# Designing a nanobody against bacterial superoxide dismutase

Target, a bacterial superoxide dismutase: MYRVIEMYGDYEPWWFIEGWEEDVIMSQSFDKYYDALKYYKSCWFELEKKNPLYKSRSDLMTIFWDPADKRWCDECDEYLQQYHSLALLQDEQVIPDEKLRPGYEKQTGQEKHRSCRMKWR

Starting nanobody, numbered sequentially: QVQLVESGGGLVQPGGSLRLSCAASGITGYVLLVGWYRQAPGKQRELVARSRGGGRTKYADSVKGRFTISRDNDKSTVYLQMNSLKPEDTAVYYCNIAVGEEGSFGPTYSWGQGTQVTVSS

Co-folded model of the target and the binder:
């Protein structure tokens, strides 16, 4: 069973912390891997049109974002970057190593520079 | 790697207050979730409070309105303010954090050693 999900919120798609399902805004299930992959690619291109930045991983998980799309977090005492995220899951888990797609490993721009300070989210 | 040290526990009379602290060190990623759990003798460990940034805080029903979770990012410390303490709050209290590392799938959870809180006359 394959599932393509889209999320929107404070987190990248690969953390899956308690309550992550609350960020899901679209979910579509497929019996066949290549049908799921085709749908993933279609969603991927639509999100690319709407967001200037992305980081796509070989395990079929991508974040898309606009640097201007931030939300103030009182508890964090900082602005939190908002992400549109896309993931293709097999049996509710990351795809196995033999299905990794190295050609999908790409990103726009530089990753955020991390200082020596601890980052809270 | 990650080390969590709780403090602030002790003996207090019913109706009293305590503030627990959890000092974190050795964090090399993002802190995604912070929480407090407790375990009384002969009982299962239970959630007391957890905070997922952006105002997604959850409290156990038995402590709502009496306990407040908070944090100080500059000090890498998580707090639990406990007011109107009752004998039923007697337990060992554990600090818990979820840390996400770049390139990983899912978080790593870390636990402290615990601090004893005893509420009795």

All structures and binding changes here are a computer model's predictions, not experimental observations.

## Trial 1

What happens with Leu32Ile and Gly106Asn? The binder's Leu32, in CDR1, lies against target Tyr11, Trp15 and Ile17 and hydrogen-bonds to Tyr11 through its backbone. Gly106, in CDR3, pairs backbones with target Trp14.

The variant ranks worse and is dropped. The model cannot place it reliably, so neither mutation can be singled out.

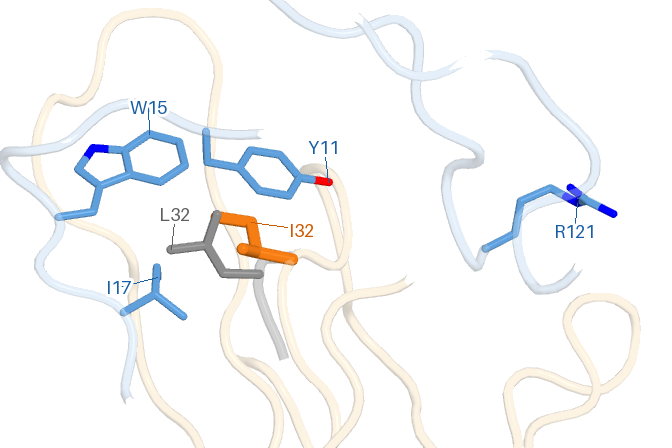
Leu32Ile near target Tyr11, Trp15, Ile17 and Arg121, with the old side chain gray, the new one orange and target residues blue. Each close-up shows one of several predicted models, with close polar atoms joined by dashes; the text goes by what most predictions agree on, which may be fewer bonds.

## Trial 2

How does Pro107Ala fare? This CDR3 proline rests on target Ile17.

Predicted binding is much stronger, and this becomes the working design. Ala107 forms a backbone hydrogen bond with target Trp15, probably because alanine has the amide hydrogen that proline lacks. The binder's Tyr30 also gains contact with Trp15, and its Glu102 no longer sits near the like-charged target Glu111.

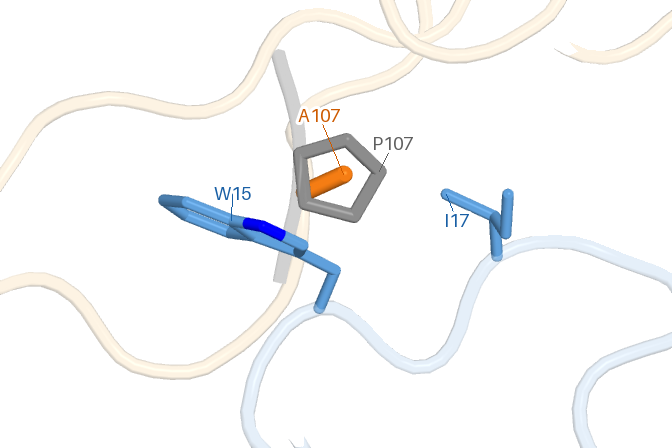
Pro107Ala beside target Trp15 and Ile17.

## Trial 3

What do Phe105Leu and Tyr109Trp do in CDR3? Phe105 contacts target Phe16, Met61, Gln93 and Val94, while Tyr109 hydrogen-bonds to the backbone of target Glu18.

The pair is predicted to destabilize the complex and is discarded. Leu105 touches Trp14, Phe16 and Val94, but Trp109, lacking a hydroxyl, only grazes Glu18. The binder's Val31 and Val34 also lose target Met118. Any of these losses could contribute.

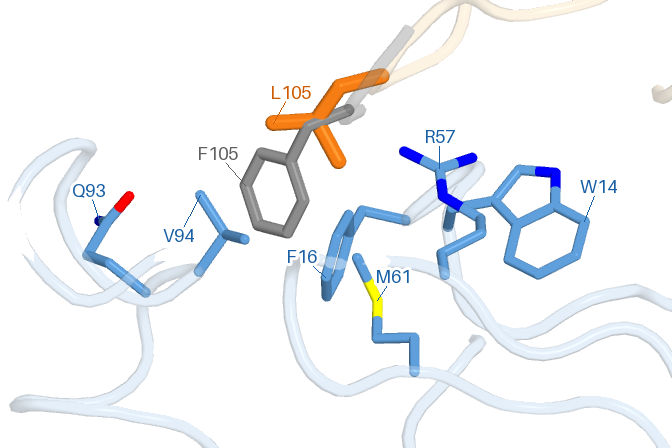
Phe105Leu among target Trp14, Phe16, Arg57, Met61, Gln93 and Val94.

## Trial 4

What follows from Arg52Met, Ile97Pro and Gly106Tyr? In CDR2, Arg52 lies on target Tyr11 and Ile17 and forms a salt bridge with Asp23. In CDR3, Ile97 brushes target Trp120, and Gly106 pairs backbones with target Trp14.

The variant ranks better, and all three mutations join the working design. Tyr106 keeps the backbone pairing, packs against Phe16 and Val94, and hydrogen-bonds to the Val94 backbone. Met52 trades the salt bridge for a place against Tyr11 and Gly19, and Pro97 has no lasting contact. The binder's Lys58 gains a salt bridge with target Glu18. Burying the tyrosine ring plausibly helps, though its effect is not isolated.

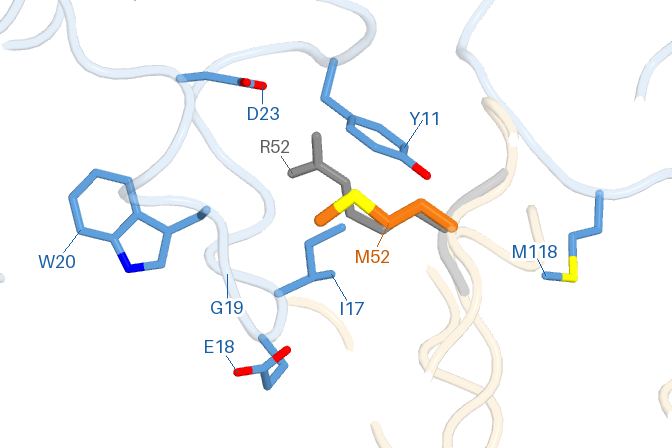
Arg52Met with target Tyr11, Ile17, Glu18, Gly19, Trp20, Asp23 and Met118.

## Trial 5

How does CDR2 respond to Gly55Asn and Arg56Val? Gly55 skims target Cys73 and Glu75, and Arg56 forms salt bridges with target Asp10, Glu22 and Asp23.

This design is predicted to bind worse and is set aside. The binder shifts, with Asn55 touching Glu22 and hydrogen-bonding to Asp23, and Val56 resting on Tyr11 and Gly19. Neutral residues may be poor substitutes for a positive charge in this acidic patch.

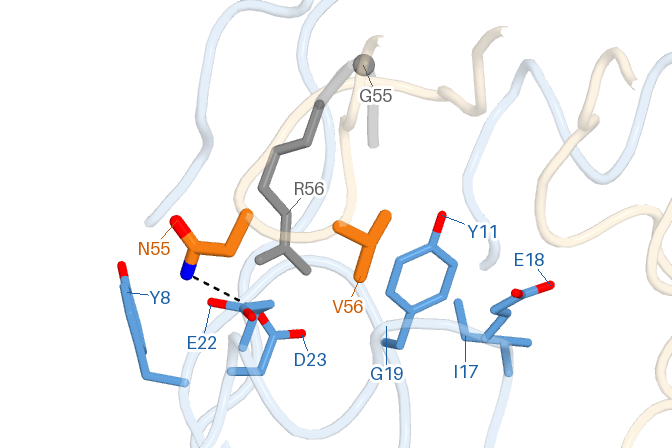
Arg56Val and Gly55Asn, with the earlier binder overlaid, near target Tyr8, Tyr11, Ile17, Glu18, Gly19, Glu22 and Asp23.

## Trial 6

What is the effect of Gly100Lys? This CDR3 glycine makes only glancing contact with target Trp15.

Predicted binding is far weaker, so glycine stays. No dependable pose emerges. Lysine may be too bulky here, or the loop may need glycine's flexibility.

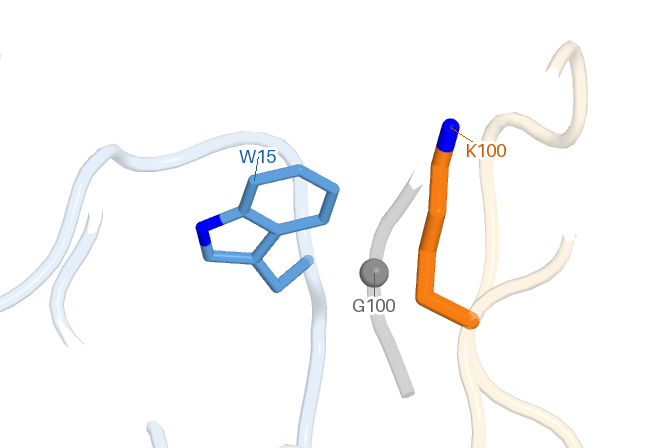
Gly100Lys beside target Trp15.

## Trial 7

How do Arg56Lys, Ser104Trp and Phe105Met fare together? Arg56 pairs with target Asp10, Glu22 and Asp23. In CDR3, the Ser104 backbone hydrogen-bonds to target Arg57, and Phe105 now lies against target Trp14 and Val94.

The combination ranks far worse and is dropped. Its placement is uncertain, so contacts cannot explain the result. Lysine keeps the charge but not arginine's broad hydrogen-bonding head, and tryptophan adds considerable bulk; either might matter.

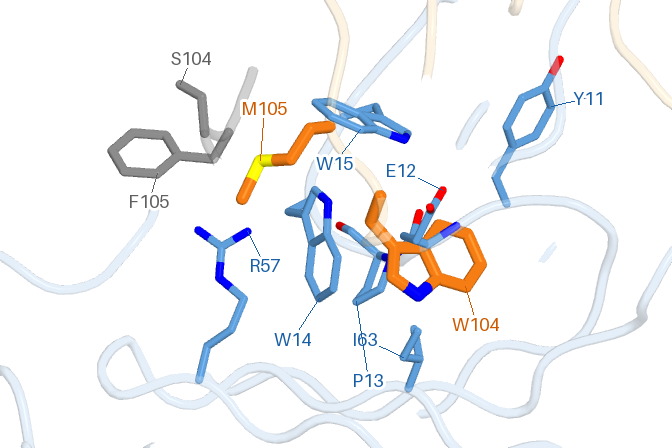
Ser104Trp and Phe105Met, overlaid on the earlier pose, near target Tyr11, Glu12, Pro13, Trp14, Trp15, Arg57 and Ile63.

## Trial 8

What comes of Leu33Asn and Ser51Leu? Leu33, in CDR1, sits against target Ile17, while Ser51, in CDR2, just reaches target Met118.

The mutations are predicted to destabilize the complex greatly, and neither is kept. Leu51 settles against Met118, but Asn33 only brushes Tyr11, Ile17 and Met118, and the binder's Arg50 loses its salt bridge with target Glu22. A polar amide may suit the hydrophobic Ile17 poorly, although the larger Leu51 could also be responsible.

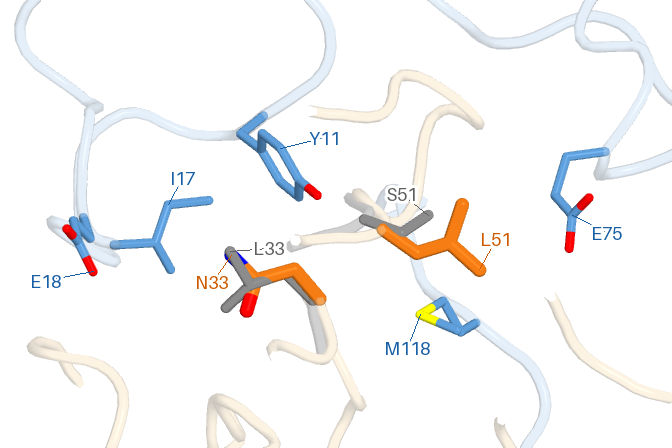
Leu33Asn and Ser51Leu with target Tyr11, Ile17, Glu18, Glu75 and Met118.

## Trial 9

What does Arg50Tyr do? This CDR2 arginine forms salt bridges with target Glu18 and Glu22.

The variant is predicted to bind much worse, so arginine remains. The model finds no trustworthy arrangement, but a neutral ring cannot form salt bridges, and their loss is a likely cause.

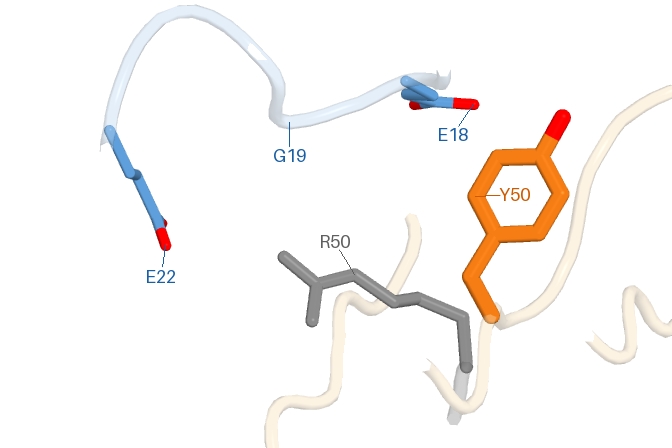
Arg50Tyr near target Glu18, Gly19 and Glu22.

## Trial 10

What happens with Gly53Ser and Phe105Thr? The backbone of Gly53, in CDR2, hydrogen-bonds to target Tyr11, and Phe105 rests on target Trp14 and Val94.

Predicted binding is stronger, and both mutations enter the working design. Ser53 keeps the backbone bond, adds side-chain hydrogen bonds to Tyr11 and the Cys116 backbone, and nestles against Cys116, Arg117 and Met118. Thr105 retains Val94 and hydrogen-bonds to target Arg57. Both small hydroxyl side chains find polar partners, so either or both may explain the gain.

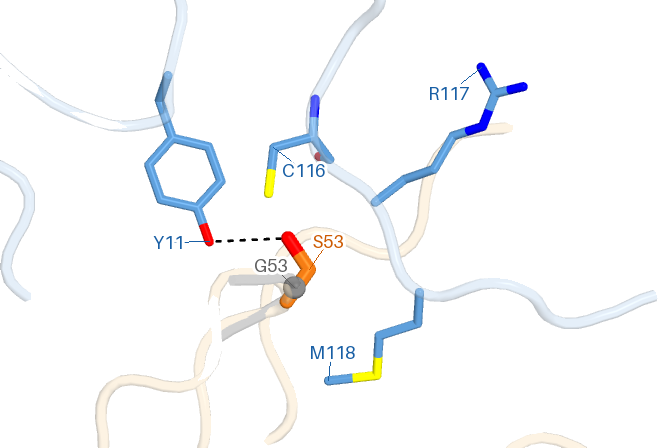
Gly53Ser among target Tyr11, Cys116, Arg117 and Met118.

## Trial 11

What follows from Arg50Lys, Gly55Ser and Ser104Gly? Arg50 pairs with target Glu18 and Glu22, Gly55 skims target Cys73 and Glu75, and Ser104 now lightly touches target Trp14, Trp15 and Arg57.

The variant ranks far worse and is discarded. With no reliable pose and three simultaneous mutations, this does not show whether lysine can replace Arg50.

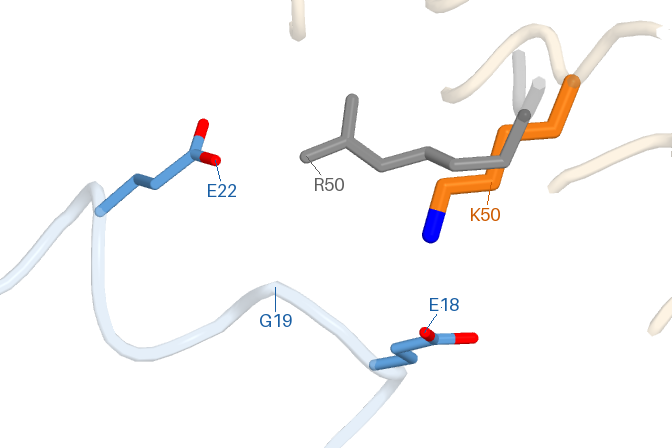
Arg50Lys near target Glu18, Gly19 and Glu22.

## Trial 12

How does Ser104Gly fare alone? The serine has only marginal contact with target Trp14, Trp15 and Arg57.

Again predicted binding is much weaker, with no dependable pose, and serine stays. This mutation could therefore account for trial 11 by itself. Such light contacts do not explain the loss; perhaps serine helps hold CDR3 in shape.

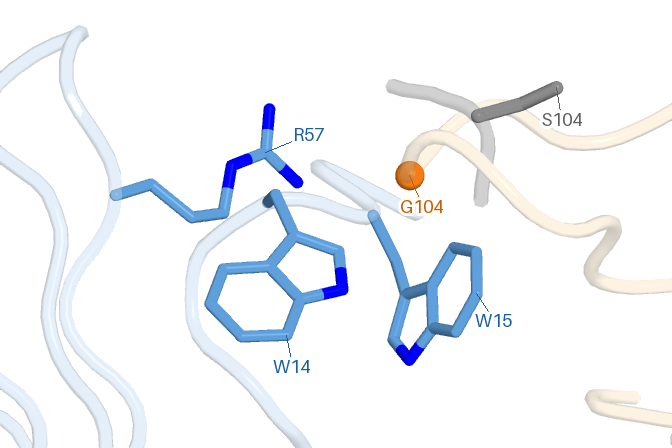
Ser104Gly with target Trp14, Trp15 and Arg57.

## Trial 13

What do Ile27Thr and Tyr109Phe do? Ile27, in CDR1, leans on target Trp120, and Tyr109 hydrogen-bonds to the backbone of target Glu18.

A large destabilization of the complex is predicted, leaving the working design unchanged. The binder shifts, and neither new residue holds a contact. Threonine offers less hydrophobic surface, and phenylalanine, like tryptophan in trial 3, lacks the hydroxyl. Both losses are plausible causes.

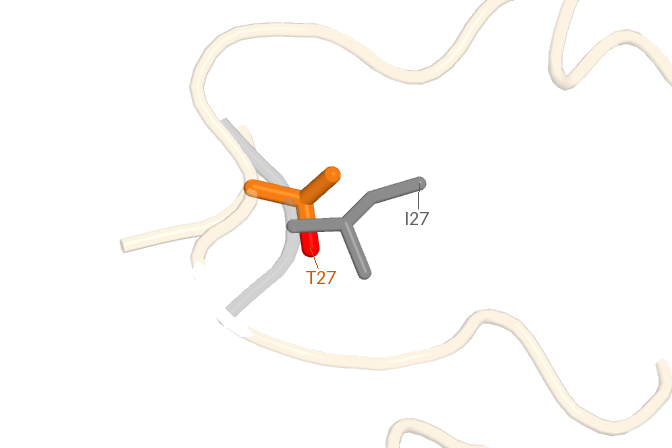
Ile27Thr with the earlier binder overlaid and no target residue near enough to draw.

## Trial 14

What is the effect of Gly55Val? The glycine sits at the edge of target Cys73 and Glu75.

This design is predicted to bind far worse and is dropped. Val55 only grazes target Arg71, while the binder's Met52 loses target Gly19 and its Ser53 loses packing against target Cys116. The CDR2 turn may need a backbone shape that favors glycine, which would also fit the asparagine and serine variants.

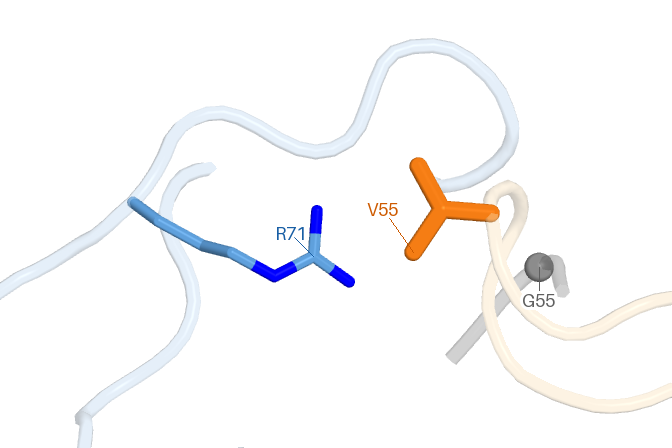
Gly55Val beside target Arg71, with the earlier binder overlaid.

## Trial 15

How do Ile27Phe and Ser104Gly fare together? Ile27 rests on target Trp120, and Ser104 brushes target Trp14, Trp15 and Arg57.

The pair ranks far worse, cannot be placed reliably and is not kept. Because Ser104Gly behaves this way alone, the effect of Phe27 remains unknown.

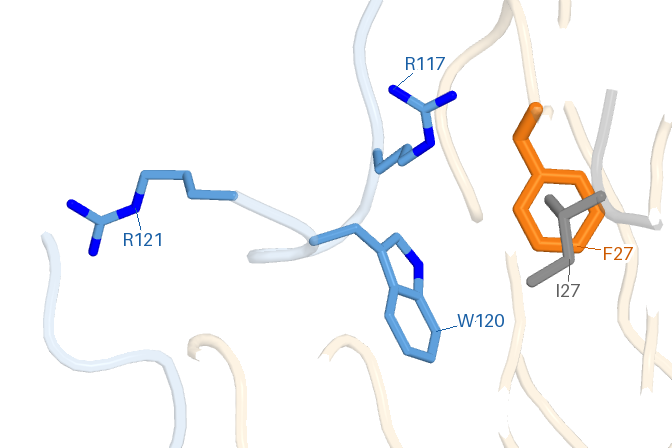
Ile27Phe near target Arg117, Trp120 and Arg121.

## What the predictions favor

The best design comes from trial 10 and carries Arg52Met, Gly53Ser, Ile97Pro, Phe105Thr, Gly106Tyr and Pro107Ala. It ranks far better than the start, and its interface is predicted with confidence.

Final sequence: QVQLVESGGGLVQPGGSLRLSCAASGITGYVLLVGWYRQAPGKQRELVARSMSGGRTKYADSVKGRFTISRDNDKSTVYLQMNSLKPEDTAVYYCNPAVGEEGSTYATYSWGQGTQVTVSS

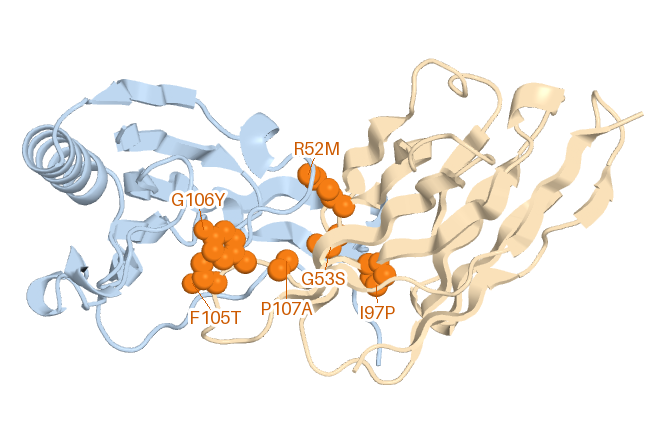
The final complex, with the target pale blue, the binder pale orange and side chains that differ from the start as orange spheres.

The predictions favor hydrophobic CDR1 side chains: binder Leu32 and Leu33 around target Ile17, and Ile27, Val31 and Val34 at the surface formed by target Met118 and Trp120. In CDR2, they favor positive charge, with Arg50, Arg56 and Lys58 facing target Asp10, Glu18, Glu22 and Asp23. Small, polar Ser53 fits between target Tyr11 and Cys116.

In CDR3, the favored design pairs the backbones of binder Tyr106 and Ala107 with target Trp14 and Trp15, and lays the Tyr106 ring against target Phe16 and Val94. Hydroxyl-bearing Thr105 and Tyr109 reach target Arg57 and the Glu18 backbone, respectively.

Single mutations argue against proline at binder position 107, tyrosine at 50, valine at 55, lysine at 100 and glycine at 104. Combined mutations suggest, less firmly, keeping Leu33, Arg56 and Tyr109. Even lightly contacting residues such as Gly55, Gly100 and Ser104 are predicted to matter, possibly because they shape the loops.